Mutational analysis of a nanobody designed against a Roseomonas MarR family regulator

The target was a MarR family winged helix-turn-helix transcriptional regulator from Roseomonas.

Target sequence: MRDLNRAIQRHLQARLQPHGVAPGAWYFLRVLWEEDGITQRDLARRVGMMEPTAVIALRGIEAQGWIHRVRSETDKRKVHIFLTAAGRDLREVLVPEAHEVNALATRNLSEDEARMLRALLRRARANFPAGD

Starting nanobody, numbered sequentially along the chain: QVQLQESGGGLVQAGGSLRLSCAGSGRTGDITEMAWFRQAPGKEREFVSSIFLSSGYIVYRDSVKGRFTIARDNAANAVYLQMNSLKPEDTAVYYCAAWSRRRRRTYWGQGTQVTVSS

Computed backbone of the complex, before any changes:
């Protein structure tokens, strides 16, 4: 499992790099495409980073024009992370690249084998509660 | 429903200028961001510029920085794109887009043609 994950991540980064996507930025964008406007703290938690480390990565993403960080007017302790139009459009470009890497990883499997692999990985993942 | 109407496109010589306008109508009260995209023949649509209506935060595609300027009126019913120092590679149909965060929906205009001749 760890060697397969490492190969997938290497191939994913190779496909993302021509679009200017820094290592690690993919995981923030994945969360934001599902939950635009999430707080910086919750976003850091969702990607498994300490908040100060996430801030550094988010500043880089903002500098590329994909997100906008906005301090809440009603609770100044909160910073909300919004996708820009550019960041939302990037999903249509990058999700197909991720699908191509997944297809490569399963290219020598039958449809039944690939479906079973996904089911087994989902069951194995369920042994690790998110955010506990 | 939000309706968007672009105007201001046309034919211009390289080095020239055009100003595009986008007028919004309908239920525009929950629009949070307005944007310009463009699509050249045989190519995929690409982002050009956007502006957040509440904060005034602006984003430009790198290739248009310093040449294009996005602006809005204070009522947030219209957005403009001032395009200076135009190049043949800027030739495209330009689309206005409006994003409603509450509805998680992008509304699109019908597009206006910009043609830059060498």
């Amino acid at each position: 499992m760890r060697d397969l994950n490492r190969a997938i991540q290497r191939h994913l980064q190779a496909r993302l790099q021509p679009h200017g996507v820094a290592p690690g930025a993919w995981y923030f964008l994945r969360v934001l495409w599902e939950e635009d406007g999430i707080t910086q703290r919750d976003l850091a938690r969702r990607v498994g980073m300490m908040e100060p480390t996430a801030v550094i990565a988010l500043r880089g993403i903002e500098a590329q024009g994909w997100i906008h960080r906005v301090r809440s007017e009603t609770d100044k302790r909160k910073v909300h992370i919004f996708l820009t139009a550019a960041g939302r459009d990037l999903r249509e470009v990058l999700v197909p690249e991720a699908h191509e890497v997944n297809a490569l990883a399963t290219r020598n499997l039958s449809e039944d084998e690939a479906r079973m692999l996904r089911a087994l990985l989902r069951r194995a993942r369920a042994n690790f509660p998110a955010g506990d | 429903q939000v309706q968007l109407q672009e105007s201001g496109g046309g034919l211009v010589q390289a080095g020239g200028s055009l100003r595009l306008s986008c007028a919004g109508s309908g239920r525009t009260g929950d629009i949070t961001e307005m944007a310009w995209f463009r699509q050249a023949p045989g190519k995929e649509r690409e982002f050009v510029s956007s502006i957040f209506l509440s904060s005034g935060y602006i984003v430009y595609r790198d290739s248009v920085k310093g040449r294009f300027t996005i602006a809005r009126d204070n009522a947030a019913n219209a957005v403009y794109l001032q395009m200076n120092s135009l190049k043949p590679e800027d030739t495209a149909v330009y689309y206005c887009a409006a994003w409603s965060r509450r509805r998680r929906r992008t509304y699109w205009g019908q597009g206006t043609q910009v043609t830059v001749s060498s």

All structures and binding effects described here were computed, and none was measured.

The first candidate, I58T/S100D, left predicted binding essentially unchanged from the starting design. Neither position 58 in CDR2 nor position 100 in CDR3 made lasting contact with the target before or after mutation, which may explain why added polarity and charge were tolerated. The starting design remained the reference, the design against which each new candidate was compared.

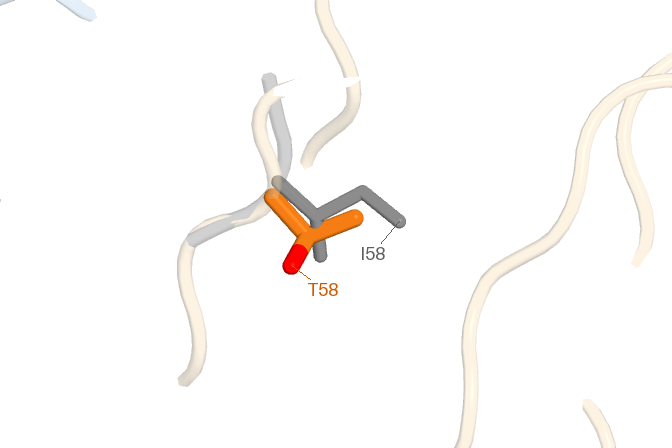
Close-up of I58T, with the old side chain in gray and the new one in orange; target residues, shown in blue in these views, lie too far away to appear. Each close-up shows one of several predicted models, with close polar atoms joined by dashes; the text follows the consensus of the predictions, so the two can differ.

S100D/R101Q in CDR3 produced a predicted gain. D100 made no persistent contact, and Q101 lay against target F82 as the arginine had, so the contacts did not explain the result. The pair made the loop less positively charged, but neither mutation could be credited alone. This candidate became the reference.

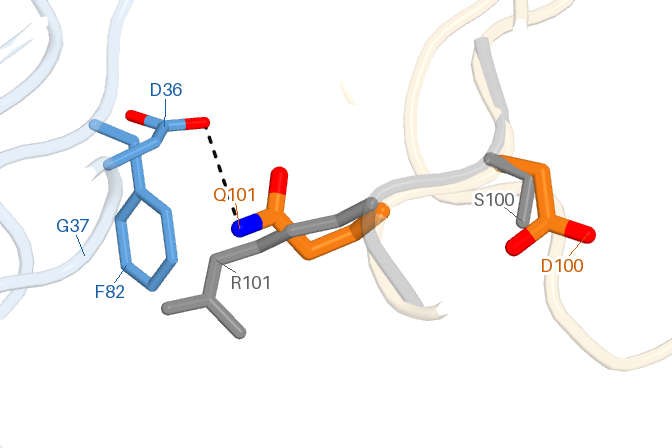
R101Q and S100D, shown with target D36, G37 and F82.

With T32I in CDR1, predicted binding was stronger. The threonine had formed no stable contact, whereas isoleucine packed against F82 on a target strand, and binder F52 now touched the same ring. The larger, nonpolar side chain probably completed a small hydrophobic cluster around F82. T32I was carried into the reference.

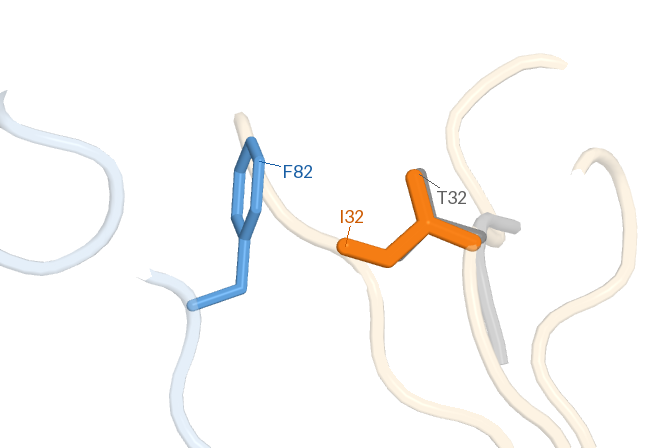
T32I beside target F82.

E33N, also in CDR1, caused a large predicted loss. The glutamate had rested against target T84 and A85, hydrogen-bonded to the A85 backbone and formed a salt bridge with R88, where a loop enters a helix. Asparagine is shorter and neutral, so it could not keep that ion pair, and no reliable binding mode was found. E33 was retained.

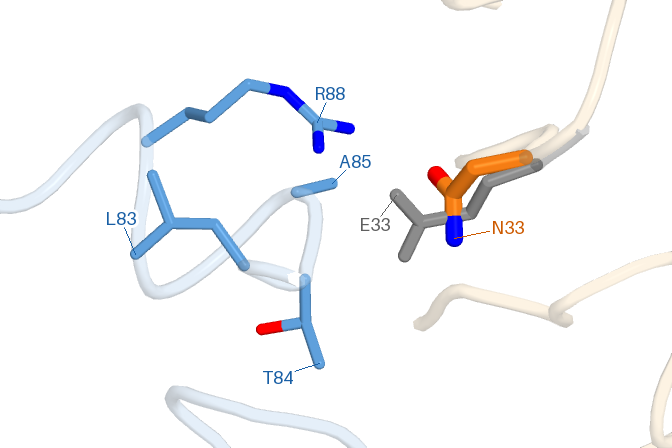
E33N laid onto the reference pose, with target L83, T84, A85 and R88.

Predicted binding was weaker for I32T/F52W. Threonine gave up the contact with target F82, while tryptophan at CDR2 position 52 still met H68 and F82 but no longer T84. Binder Y57 gained contact with target E62, but binder R45, V59 and R104 lost their interactions with target D89, T84 and the E34 backbone, respectively. The bulkier ring may have shifted the interface, although its effect could not be separated from the reversion at 32. The reference was kept.

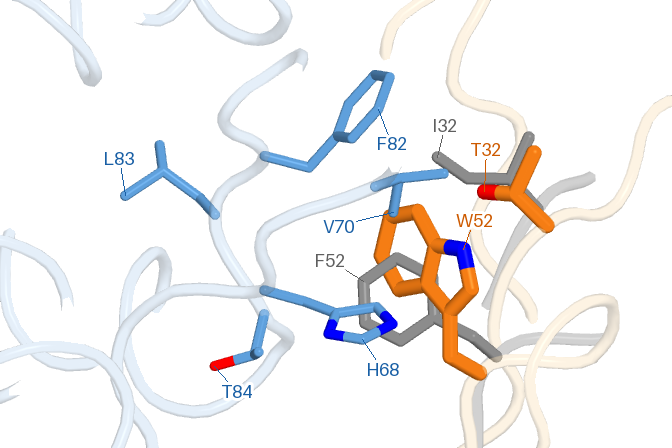
F52W and I32T among target H68, V70, F82, L83 and T84.

The E33Q/V59L candidate showed a large predicted loss and was discarded. It could not be placed on the target with confidence. Glutamine preserves the length of glutamate but lacks the charge that paired with target R88. In CDR2, V59 had fitted against target G65 and T84, where leucine might have been crowded. Either mutation could have been responsible.

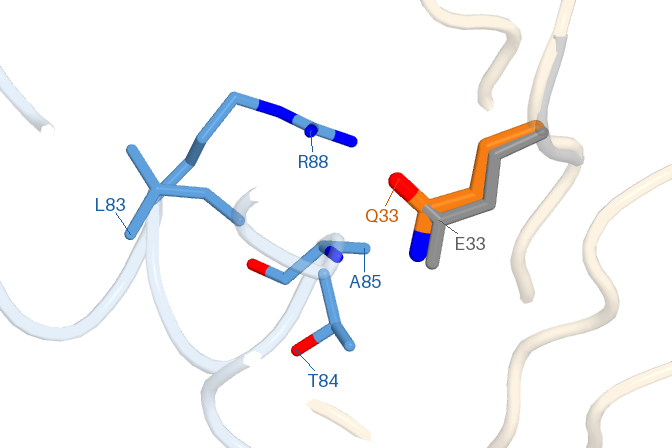
E33Q superimposed on the reference pose, near target L83, T84, A85 and R88.

For S50A/Y57V in CDR2, predicted binding was much weaker, and the reference stood. S50 had only grazed target A85, whereas the Y57 ring had lain against H68. The modelled complex was too uncertain to assign new contacts. Valine cannot offer the broad face of an aromatic ring, which was a plausible cause, though removal of the serine hydroxyl might also have mattered.

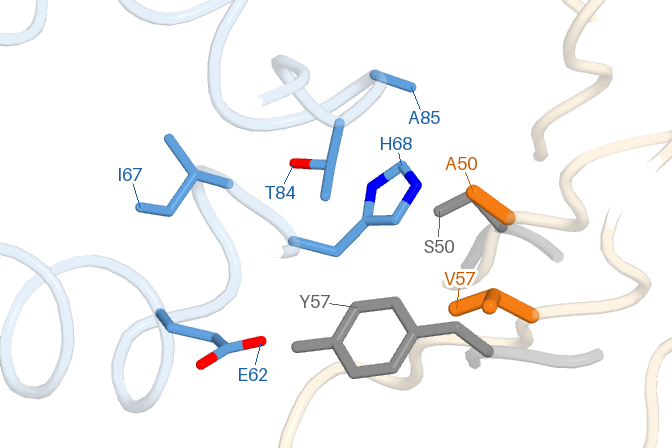
Y57V and S50A, with target E62, I67, H68, T84 and A85.

Q101R/R104K in CDR3 gave a predicted loss and was not adopted. The restored arginine stayed against target F82 and added a salt bridge and a backbone hydrogen bond with D36. Lysine preserved the hydrogen bond that R104 made to the target E34 backbone in the reference. Binder I32, however, lost contact with F82. The new polar interactions may have come at the expense of hydrophobic packing; an added salt bridge need not help, since charged groups must shed water to form it.

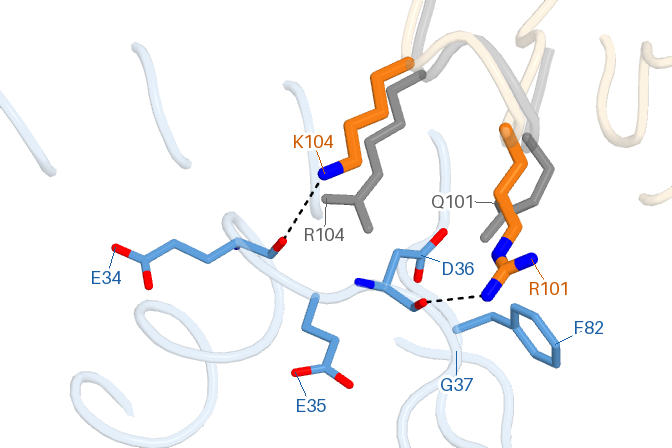
Q101R and R104K near target E34, E35, D36, G37 and F82.

Y57F had no appreciable effect on predicted binding. Phenylalanine maintained the packing against target H68 and also touched E62 on a nearby helix. The tyrosine hydroxyl therefore appeared dispensable as long as the ring remained. The reference kept Y57.

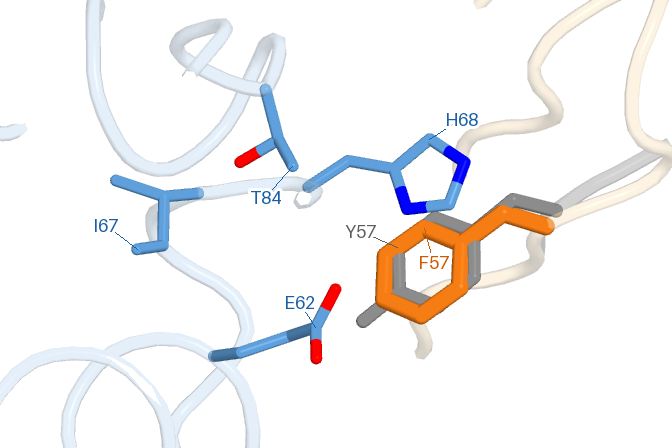
Y57F with target E62, I67, H68 and T84.

A large predicted loss followed E33D/W99L, which was set aside. No dependable model of the complex emerged. Both original residues had engaged target R88, E33 through its charge and W99, in CDR3, through packing. Aspartate keeps the charge but may have been too short to reach both R88 and the A85 backbone, while leucine offers the arginine much less surface than tryptophan. The two effects could not be distinguished.

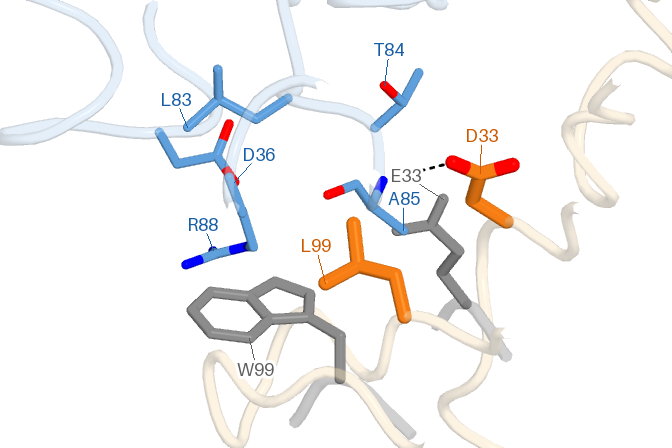
E33D and W99L, with target D36, L83, T84, A85 and R88.

F52V made predicted binding much weaker. In the reference, the phenylalanine spanned target H68, F82 and T84, linking the strands with the adjoining loop. Valine is also hydrophobic but was probably too small to cover this surface, and the candidate had no convincing bound arrangement. F52 stayed in place.

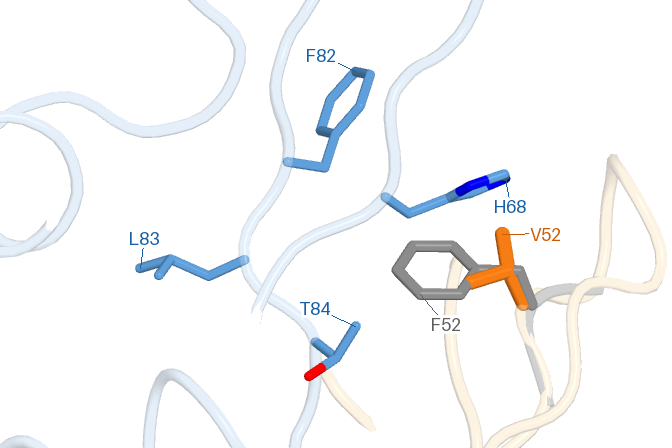
F52V laid onto the reference pose, with target H68, F82, L83 and T84.

Predicted binding was about the same with I32T/S55D. Position 32 again lost its contact with target F82, while aspartate at CDR2 position 55 kept the serine's hydrogen bond to H68 and added packing against it. Binder Q101 gained a hydrogen bond to target D36, and the salt bridge from framework R45 to target D89 disappeared. Because T32I alone had been favorable, S55D may have offset its reversal. The reference did not change.

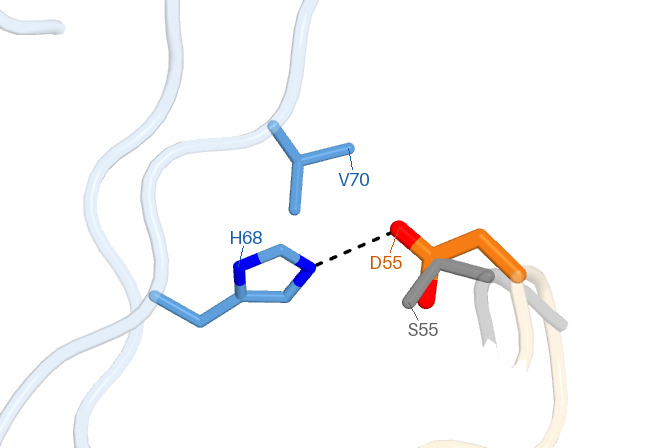
S55D beside target H68 and V70.

E33T resulted in a large predicted loss and was not retained. Short, branched and uncharged, threonine seemed unable to reproduce the glutamate's interactions with target R88 and the A85 backbone, and no credible complex was obtained. Together with the other mutations at 33, this suggested a need for both negative charge and reach, although only asparagine and threonine had been tested alone.

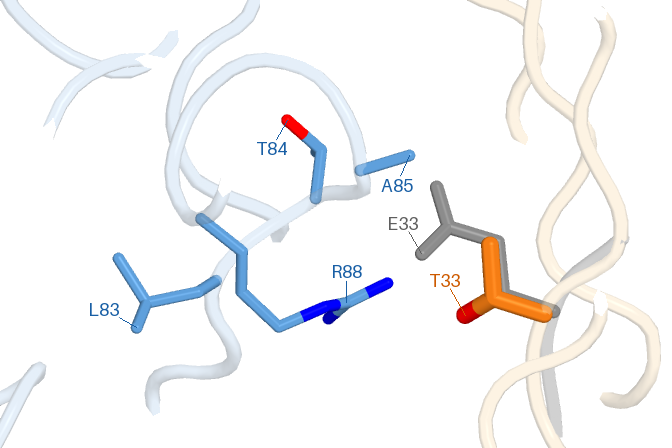
E33T superimposed on the reference pose, with target L83, T84, A85 and R88.

S55E/R104K yielded neither a clear predicted gain nor a loss. Like aspartate, glutamate at 55 both hydrogen-bonded to target H68 and packed against it. K104, however, only brushed target E34, without the arginine's backbone hydrogen bond, and binder R45 lost its salt bridge to D89. These changes may have balanced, or each may have mattered little. The reference was retained.

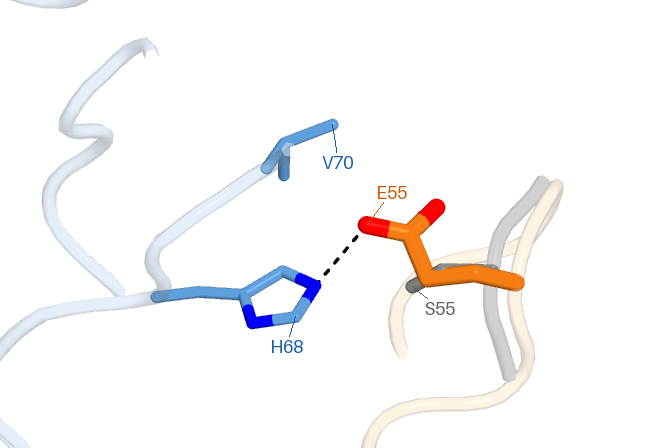
S55E beside target H68 and V70.

Predicted binding was far weaker for Y57A/R104N, which was dropped. Alanine removed the ring that had covered target H68, and asparagine shortened the side chain that had reached the E34 backbone. The candidate's position on the target was left unresolved. The outcome resembled that of the valine-containing candidate and supported a need for a ring at 57, though both carried a second mutation.

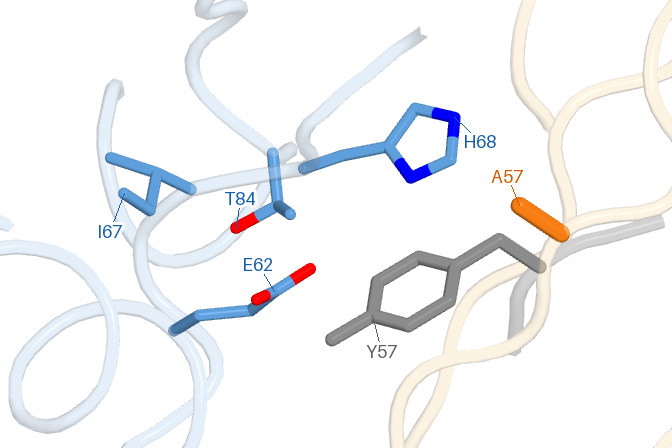
Y57A with target E62, I67, H68 and T84.

S55D/R104M brought a predicted gain. D55 hydrogen-bonded to target H68 and packed against it, this time with I32 still present. Methionine exchanged the arginine's hydrogen bond to the E34 backbone for glancing contacts with target W33, E34 and D36, and binder W99 gained a hydrogen bond to D36. Closer engagement of H68 and a rearranged CDR3 could each have contributed. This candidate became the reference.

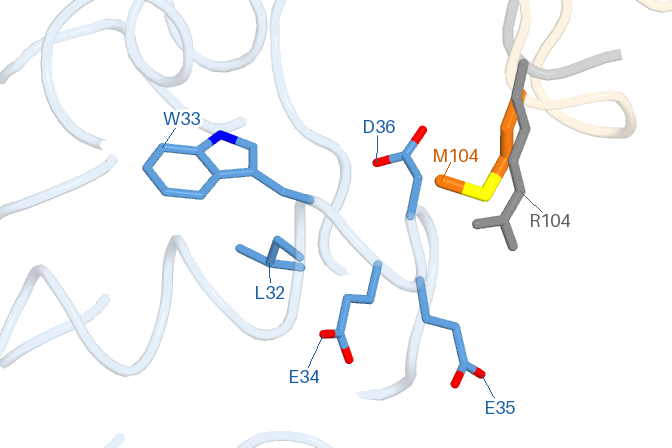
R104M near target L32, W33, E34, E35 and D36.

That design, carrying T32I/S55D/S100D/R101Q/R104M, was the best overall. Its interface was modelled with confidence, and its predicted binding was much stronger than that of the starting nanobody.

Final sequence: QVQLQESGGGLVQAGGSLRLSCAGSGRTGDIIEMAWFRQAPGKEREFVSSIFLSDGYIVYRDSVKGRFTIARDNAANAVYLQMNSLKPEDTAVYYCAAWDQRRMRTYWGQGTQVTVSS

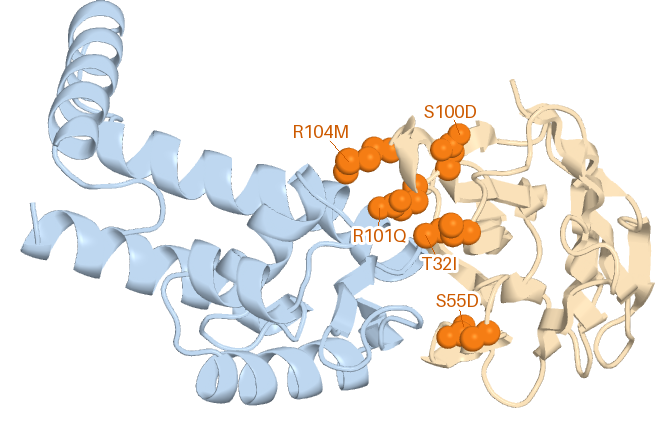
The whole final complex, with the target in pale blue, the binder in pale orange and the side chains that differ from the start as orange spheres.

Overall, the predictions favored a binder that engaged both the target's T84–R88 segment and its H68/F82 strand surface. The first called for glutamate at binder position 33, paired with R88 and the A85 backbone. Around it, W99 lay against R88, V59 against G65 and T84, and framework F37 and F47 against the helix beginning at A85, although their individual contributions were not established. The second favored phenylalanine at 52, hydrophobic isoleucine at 32 beside F82, and tyrosine or phenylalanine at 57 against H68. Position 55 accommodated serine or an acidic residue as a hydrogen-bonding partner for H68, with aspartate in the best design.

Near target D36, the favored combination had neutral Q101 and M104, on the evidence of paired mutations only. Extra salt bridges were no guarantee of stronger predicted binding, and the final design lacked the one between binder R45 and target D89. The predictions argued most strongly against shortening or neutralizing E33 and against putting small side chains in place of the aromatic rings at 52 and 57.